The starting design is an antibody Fv that sits against a DUF4325 domain-containing protein from Nitrosomonadales, on a patch of helices and a neighbouring strand.

Target sequence: MFTYQIKIADSDLASRQAAALLCAQIERRVLAGEKVAIDLSAVFSISESYADELFGVLALRYGLEWLTDHVALHNLKPFVFRAIADAIRQRLSSRSPSTPDIALLAARKALKQRQSRNI

Starting design: VH: EVQLVESGGGLVQPGGSLRLSCAASGFTSYFYSMHWVRQAPGKGLEWVASIIEVLGLTSYADSVKGRFTISADTSKNTAYLQMNSLRAEDTAVYYCARQPMKGLFTPDDGQYLDYWGQGTLVTVSS VL: DIQMTQSPSSLSASVGDRVTITCRASQSISNYLAWYQQKPGKAPKLLIYSASKLASGVPSRFSGSRSGTDFTLTISSLQPEDFATYYCQQRGRSPGRLTFGQGTKVEIK

Structure prediction before any mutation:
């Protein structure tokens, strides 16, 4: 299994739109059978909205087991670590993970395969 | 300078309760996974429970699930194991141990216990 | 959860011997295996993590390797202080869970 490397160059992560684009990129890579590793060594700050839109959303959609199996975060400064962990924790506390969530992932994969067949 | 000190072990009757403490120093336990591992006399190591406080995640071995509760108090840098409905087979030395988290979700480094306390003996006997 | 089969359960060896201990995992996992040394009356001590990485302060005579689901701890030249019990440990399938092998006791021949 290939690990796709992302190095974040920005020192301050605040744009919800940028977070959503990166979230979608991570989803596409994992659906393609890859893992994702994100280097945050350059990041000094992250807003609650960015952490939520990226990491909170992934935790809500796929749960903690999926996140720990497919996404690795490296070189976190303490405040960035706490902000990301808090966003994940908040979404997990409101989430009721179940078999339907796993089934949704499978359905998304199957839909993409059907689209590639042009049916 | 990393230290883990267990306390709260002792003799207890079957069906009784005990609370073990693991006082941590030289690091902030909130950012680590803290584990309880036990060893019955003359036997091997058995993982019991863990807590990743920053994520609100607790995990338990099947042999103790529903009877034991792991928790932490960030202000005291201390993890706890509440043991209820104790049985003779729970007799063991109980170790606490630290798992480093070299980033968030770093599976390529694996999960391992880099520092251990010296253990506290729990004896469950009539 | 991932089951660990550690072998042998005990062995006798002389100082200077090359000692090999094996752990087999029930499922394919990456390099998520650790080795611990435990002397009587003492807590376990980490020797190897991530299958082959030496923990701080561990002598270079200790090494770890992986072949598929088979993991090996090797002591290239056994020393008197190496007579102990050795455990392998894997992560479980869920975050925060761990599984230990049953142990290998290394005794003086």
């Amino acid at each position: 299994m290939f690990t796709y490397q992302i190095k974040i160059a920005d020192s301050d992560l605040a744009s919800r739109q940028a977070a959503a684009l990166l979230c979608a990129q991570i989803e596409r890579r994992v659906l393609a059978g890859e893992k994702v590793a994100i280097d945050l060594s350059a990041v000094f700050s992250i807003s609650e909205s960015y952490a939520d839109e990226l990491f909170g959303v992934l935790a809500l959609r796929y749960g903690l087991e999926w996140l720990t199996d497919h996404v690795a975060l490296h070189n976190l400064k303490p405040f960035v670590f706490r902000a990301i962990a808090d966003a994940i924790r908040q979404r997990l506390s409101s989430r009721s993970p179940s078999t339907p969530d796993i089934a949704l992932l499978a359905a998304r994969k199957a839909l993409k395969q059907r689209q590639s067949r042009n049916i | 300078e990393v230290q883990l000190v267990e306390s709260g072990g002792g003799l207890v009757q079957p069906g009784g309760s005990l609370r073990l403490s693991c006082a941590a120093s030289g690091f902030t336990s909130y950012f680590y996974s803290m584990h309880w591992v036990r060893q019955a006399p003359g036997k091997g190591l058995e993982w019991v429970a863990s807590i990743i406080e920053v994520l609100g995640l607790t995990s338990y071995a099947d042999s103790v699930k529903g009877r034991f509760t792991i928790s932490a108090d960030t202000s005291k840098n201390t993890a706890y194991l509440q043991m209820n409905s104790l049985r003779a087979e729970d007799t063991a030395v109980y170790y606490c141990a630290r798992q480093p988290m070299k980033g968030l979700f770093t599976p390529d480094d694996g999960q391992y216990l880099d520092y251990w306390g010296q253990g506290t003996l729990v004896t469950v006997s009539s | 959860d991932i089951q660990m089969t550690q072998s042998p359960s005990s062995l006798s060896a002389s100082v200077g011997d090359r000692v090999t201990i094996t752990c087999r995992a029930s499922q394919s996992i990456s390099n998520y295996l650790a080795w611990y040394q435990q002397k009587p009356g003492k807590a376990p001590k980490l020797l190897i993590y991530s299958a082959s990485k030496l923990a701080s302060g561990v002598p270079s005579r200790f090494s770890g390797s992986r072949s598929g689901t088979d993991f090996t701890l090797t002591i290239s030249s056994l020393q008197p202080e190496d007579f102990a019990t050795y455990y392998c440990q894997q992560r479980g399938r869920s975050p925060g869970r761990l599984t230990f092998g049953q142990g290998t006791k290394v005794e003086i021949k």

Every structure and outcome here is computed, not measured. Binder residues carry H: for the heavy chain or L: for the light, target residues have no prefix, and numbering is sequential along each chain.

In CDR-H3, H:Phe105 nestles among the target's Leu64, Leu67, Thr68 and Ile88. H:Leu104 touches Phe81 and makes a backbone hydrogen bond with Leu73 on the strand, while H:Thr106 meets His74. Along the helices, H:Phe31 and H:Val54 rest on Phe81, H:Val54 and H:Leu55 on Ala85, and H:Leu57 on Leu64. From CDR-L3, L:Ser94 hydrogen-bonds to Glu65 and L:Pro95 lies against Thr68.

Round 1. What happens if we combine H:Tyr30 to Arg, H:Gly103 to Tyr and L:Ser94 to Tyr?

Result: The calculation disfavors the trio and cannot place it reliably. In the baseline, H:Tyr30 grazes Arg89 and H:Gly103 grazes Leu73 and Leu76. Charge repulsion, crowding or loss of the serine's bond to Glu65 could each be responsible.

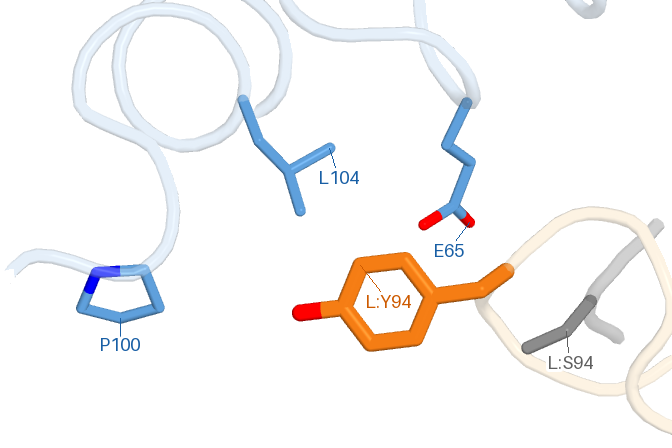
L:Ser94 to Tyr near the target's Glu65, Pro100 and Leu104, with the old side chain gray, the new one orange and target residues blue. Here and below, any dashes link polar atoms that lie close in one sampled model; only those that persist from model to model count as bonds in the text.

Round 2. How about H:Gly56 to Asp, H:Phe105 to Leu and L:Pro95 to Thr?

Result: This set comes out behind in the prediction, with no dependable pose. The glycine has no lasting contact, but the phenylalanine and proline both lie against the helical patch, so disturbed packing is a plausible cause.

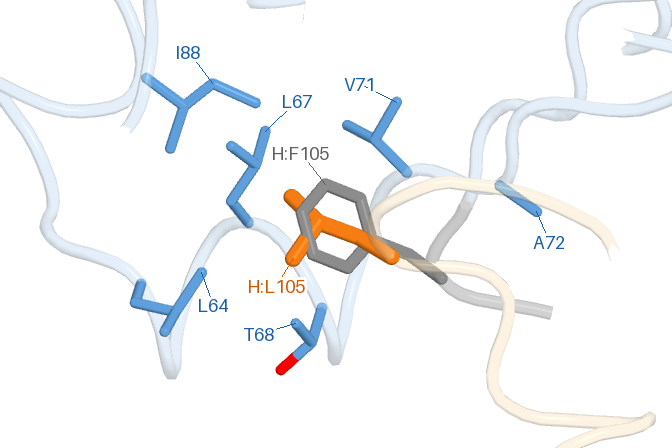
H:Phe105 to Leu, laid onto the baseline's pose, among Leu64, Leu67, Thr68 and Ile88.

Round 3. What does H:Val54 to Gln do in CDR-H2?

Result: The prediction is about level, and valine stays. Glutamine keeps the contact with Phe81 but gives up Ala85, suggesting some latitude here.

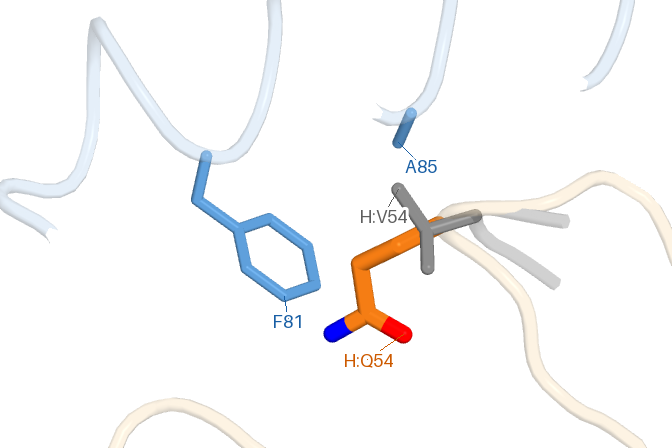
H:Val54 to Gln beside Phe81 and Ala85.

Round 4. And H:Gly103 to Glu, in CDR-H3?

Result: The calculation finds little difference, so glycine stays. Glutamate hydrogen-bonds to His74 and the backbone of Asn75, and H:Phe105 gains Leu73, while H:Thr106 loses His74. New polar bonds may only repay the cost of pulling a charge away from water.

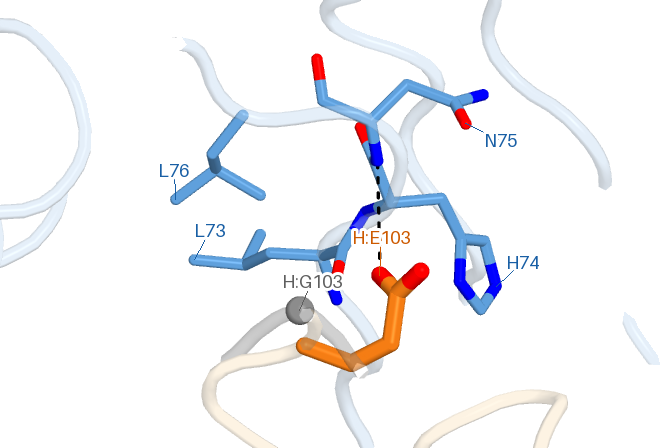
H:Gly103 to Glu beside Leu73, His74, Asn75 and Leu76.

Round 5. What does H:Phe105 to Leu do alone?

Result: It is disfavored by the calculation, and its placement is uncertain. Leucine is still hydrophobic, but probably cannot fill the space among Leu64, Leu67, Thr68 and Ile88 as the ring does.

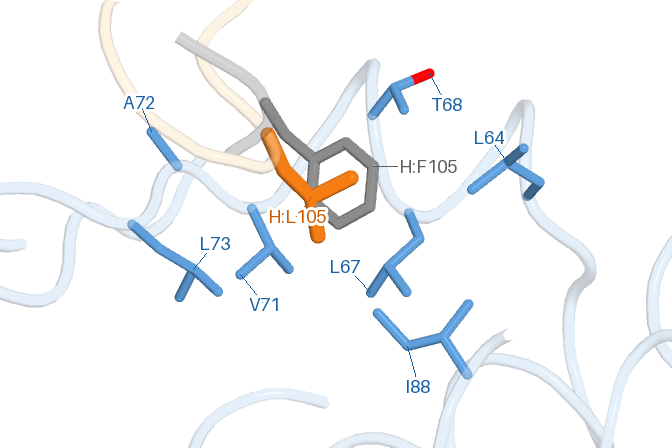
H:Phe105 to Leu among Leu64, Leu67, Thr68, Leu73 and Ile88.

Round 6. What about H:Gly103 to Lys?

Result: Lysine comes out behind in the prediction, leaving no trustworthy contacts to inspect. Since glutamate is tolerated at this spot near Leu73 and His74, positive charge or longer reach seems a likelier problem than the loss of glycine.

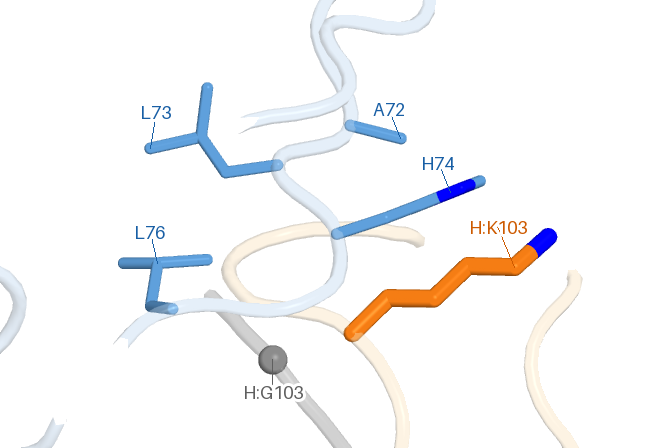
H:Gly103 to Lys near Ala72, Leu73, His74 and Leu76.

Round 7. How do H:Tyr30 to Gly, H:Glu53 to Asp and H:Met101 to Phe, one in each heavy-chain CDR, fare together?

Result: The calculation disfavors them and settles on no clear pose. Of the original residues, only the tyrosine even brushes the target, at Arg89, so the contacts do not explain this.

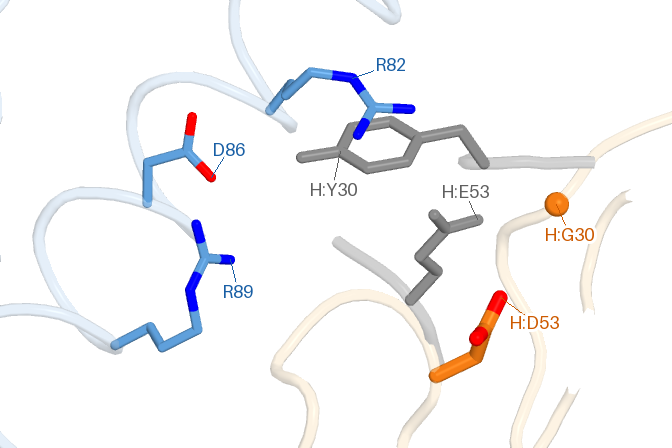
H:Tyr30 to Gly and H:Glu53 to Asp near Arg82, Asp86 and Arg89.

Round 8. What follows from H:Val54 to Ile, H:Lys102 to Leu and L:Gly96 to Leu?

Result: The combination comes out ahead in the prediction and becomes the baseline. Where lysine only skimmed His74, H:Leu102 lies against Leu76 and Phe81, a natural hydrophobic match. H:Ile54 meets Arg82 and Ala85 in place of Phe81 and Ala85, and L:Leu96, like the glycine, has no lasting contact.

The pose also moves. H:Leu55 gains Ile88 and H:Phe105 gains Leu73 and Phe81, while H:Leu104 loses those two partners and its backbone bond. Better nonpolar coverage may explain the gain, but no single mutation can claim it.

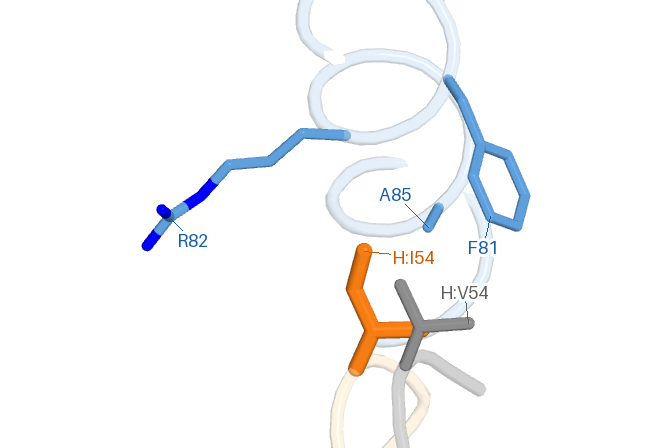
H:Val54 to Ile beside Phe81, Arg82 and Ala85.

Round 9. What does removing a methyl group, H:Thr106 to Ser, do?

Result: Serine is favored by the calculation and is carried forward. In the shifted pose threonine just brushes Leu73 and His74, and serine brushes only Leu73. These contacts explain little, though a smaller residue may sit more easily against the strand.

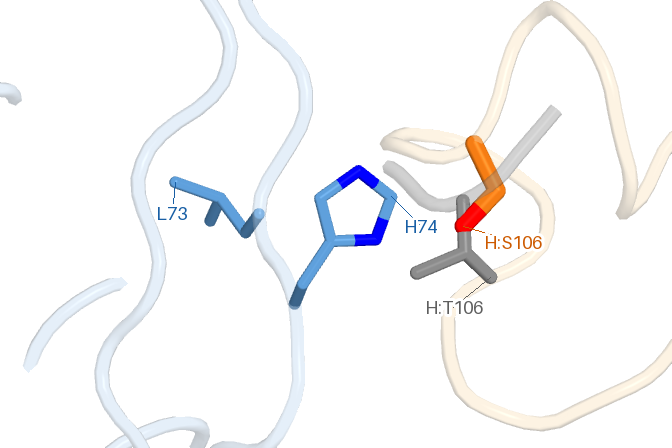
H:Thr106 to Ser beside Leu73 and His74.

Round 10. And adding a hydroxyl in CDR-H1, H:Phe31 to Tyr?

Result: Tyrosine comes out behind in the prediction. Phenylalanine now rests on Pro78, and tyrosine exchanges that for a hydrogen bond to Arg82, while the backbone of H:Ile54 gains one to Arg89. The new bonds apparently do not repay the lost packing.

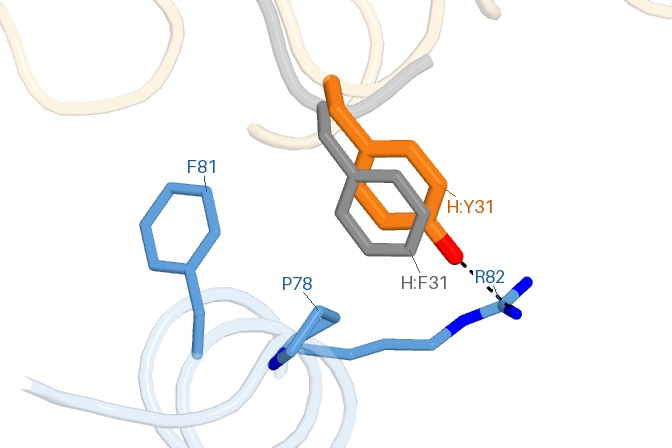
H:Phe31 to Tyr near Pro78, Phe81 and Arg82.

Round 11. Where do H:Ile54 to Val, H:Leu55 to Gln and L:Pro95 to Tyr take us?

Result: They are strongly disfavored by the calculation, with no reliable placement. In the baseline, H:Ile54 covers Phe81, Arg82 and Ala85, H:Leu55 covers Leu64, Ala85 and Ile88, and L:Pro95 meets Leu64 and Glu65. Polar glutamine on a nonpolar patch is one suspect, but the mutations are not separated.

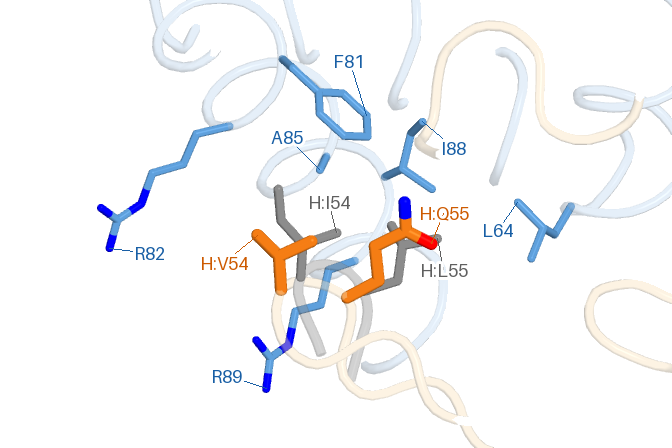
H:Ile54 to Val and H:Leu55 to Gln, laid onto the baseline's pose, near Leu64, Phe81, Ala85 and Ile88.

Round 12. What about H:Phe31 to Asp?

Result: The calculation favors aspartate, which joins the baseline. It trades the ring's contact with Pro78 for a salt bridge to Arg82. Meanwhile H:Leu102 takes over Pro78, H:Tyr30 hydrogen-bonds to Arg89 and H:Leu57 reaches Leu92, though L:Pro95 loses Glu65. Set beside round 10, this suggests that Arg82 is better served by an opposite charge than by a neutral hydroxyl.

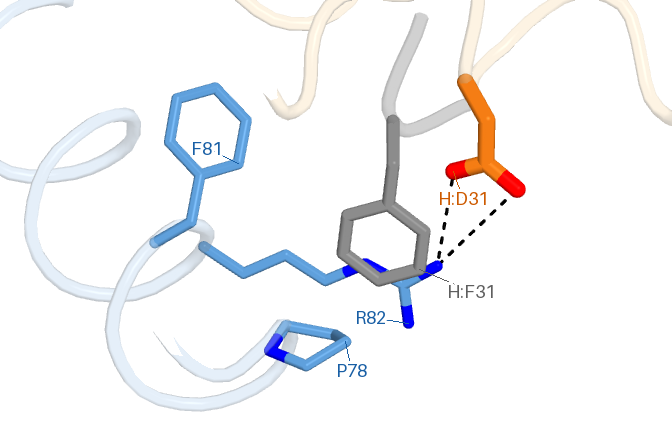
H:Phe31 to Asp near Pro78, Phe81 and Arg82.

Round 13. How do H:Asp31 to Tyr, H:Thr58 to Ala and H:Leu113 to Ile compare?

Result: They come out far behind in the prediction. Tyrosine leans on Arg82 without a salt bridge, while the other two positions stay off the target. Also lost are the contact H:Leu104 had regained with Phe81, the backbone bond from L:Arg93 to Thr68, and the packing of L:Ser94 against Glu65. The missing charge probably matters, although the other mutations could act indirectly.

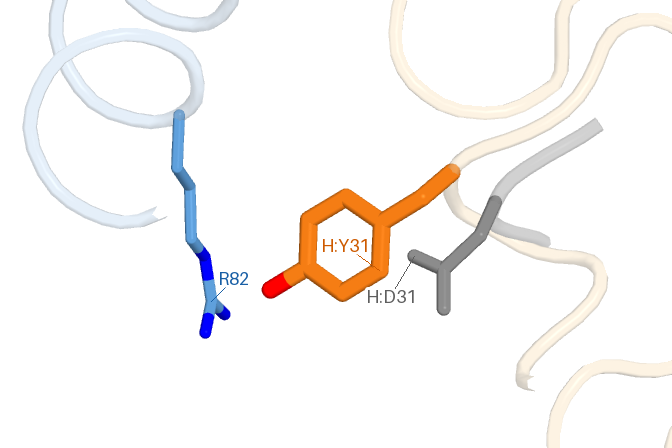
H:Asp31 to Tyr beside Arg82.

Round 14. What happens with L:Leu96 to Gly, restoring the starting residue?

Result: The reversal is disfavored by the calculation, although neither residue holds a contact with the target. L:Arg91 gains a salt bridge to Asp69, and L:Pro95 gains Glu65 and Thr68. However, H:Leu57 leaves Leu92, H:Leu104 leaves Phe81, and H:Ser106 loses the hydrogen bond it makes to the Leu73 backbone in the baseline. Leucine may steady the loops in a way flexible glycine cannot.

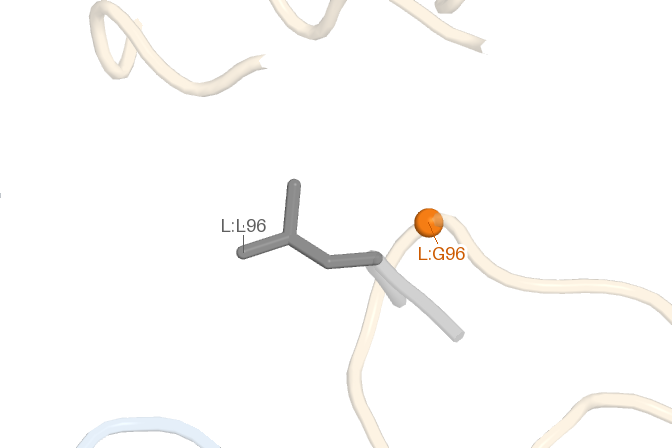
L:Leu96 to Gly, with no target residue close enough to draw.

Round 15. What does H:Tyr30 to Gly do by itself?

Result: Glycine falls behind in the prediction. The hydrogen bond to Arg89 disappears, the binder shifts and H:Leu104 slips off Phe81, so the tyrosine seems to help hold the pose.

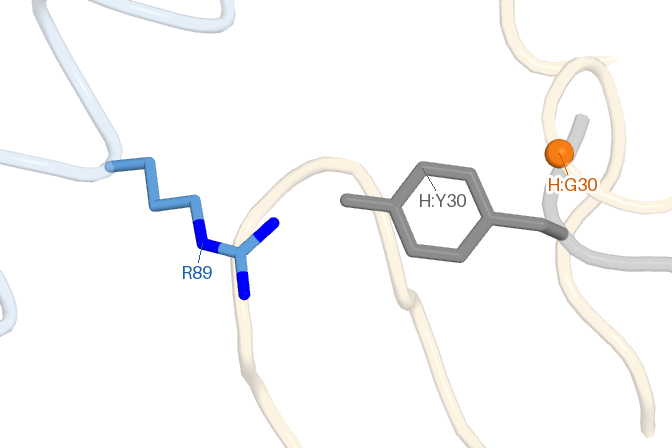
H:Tyr30 to Gly beside Arg89.

Round 16. And H:Phe105 to Val?

Result: The calculation strongly disfavors valine. It keeps the backbone bond to Leu73 that phenylalanine now makes, and still touches Leu73 and Phe81, but no longer reaches Leu67, Thr68 or Ile88. Nearby, H:Leu102 loses Pro78, H:Leu104 loses Phe81 and H:Pro107 loses Ala72. The ring appears to seat the whole loop.

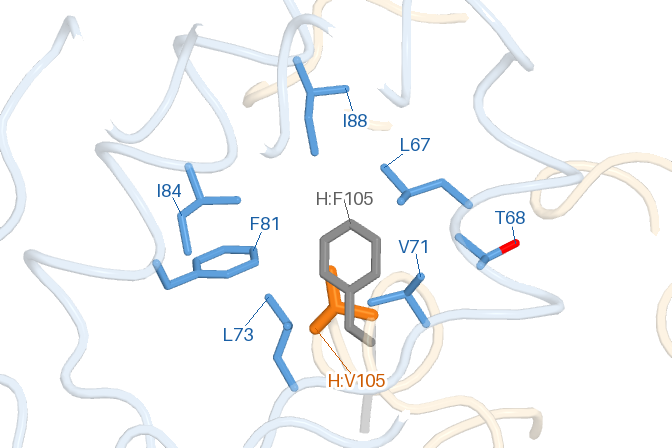
H:Phe105 to Val among Leu67, Thr68, Leu73, Phe81 and Ile88.

The best design is the baseline from round 12, which comes out far ahead of the start in the prediction and has a confidently modelled interface. It carries H:Phe31 to Asp, H:Val54 to Ile, H:Lys102 to Leu, H:Thr106 to Ser and L:Gly96 to Leu.

Final design: VH: EVQLVESGGGLVQPGGSLRLSCAASGFTSYDYSMHWVRQAPGKGLEWVASIIEILGLTSYADSVKGRFTISADTSKNTAYLQMNSLRAEDTAVYYCARQPMLGLFSPDDGQYLDYWGQGTLVTVSS VL: DIQMTQSPSSLSASVGDRVTITCRASQSISNYLAWYQQKPGKAPKLLIYSASKLASGVPSRFSGSRSGTDFTLTISSLQPEDFATYYCQQRGRSPLRLTFGQGTKVEIK

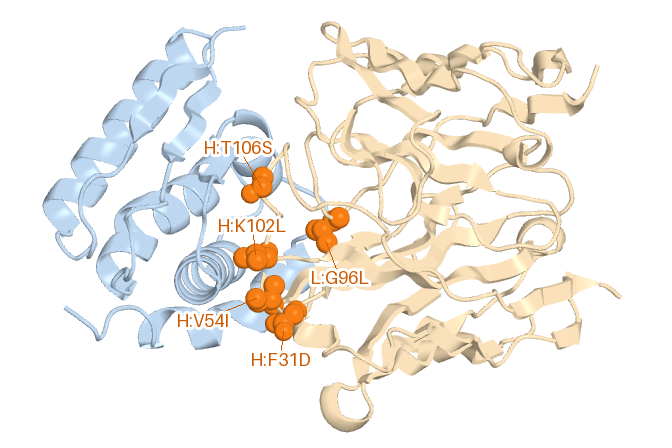
The whole final complex, with the target pale blue, the binder pale orange and side chains that differ from the start as orange spheres.

So what does this target want? The predictions favor a hydrophobic centre built on the large aromatic ring of H:Phe105, which spans Leu67, Thr68, Leu73, Phe81 and Ile88. Around it, H:Met101, H:Leu102 and H:Leu104 cover Phe81, while the aliphatic H:Ile54, H:Leu55 and H:Leu57 together cover Leu64, Ala85, Ile88 and Leu92, though their separate worth is not established.

At the rim, the predictions favor matched polar partners: an acid at H:31 for Arg82, tyrosine at H:30 for Arg89, and a small serine at H:106 beside the backbone of Leu73. In CDR-L3, L:Arg93 pairs with Asp69, and leucine is preferred to glycine at L:96 despite making no steady contact.

They argue against shrinking H:Phe105, against glycine at H:30, tyrosine at H:31 and lysine at H:103, and, less certainly, against a polar residue at H:55. An extra hydrogen bond or salt bridge is no guarantee of better predicted binding when it comes with a loss of packing.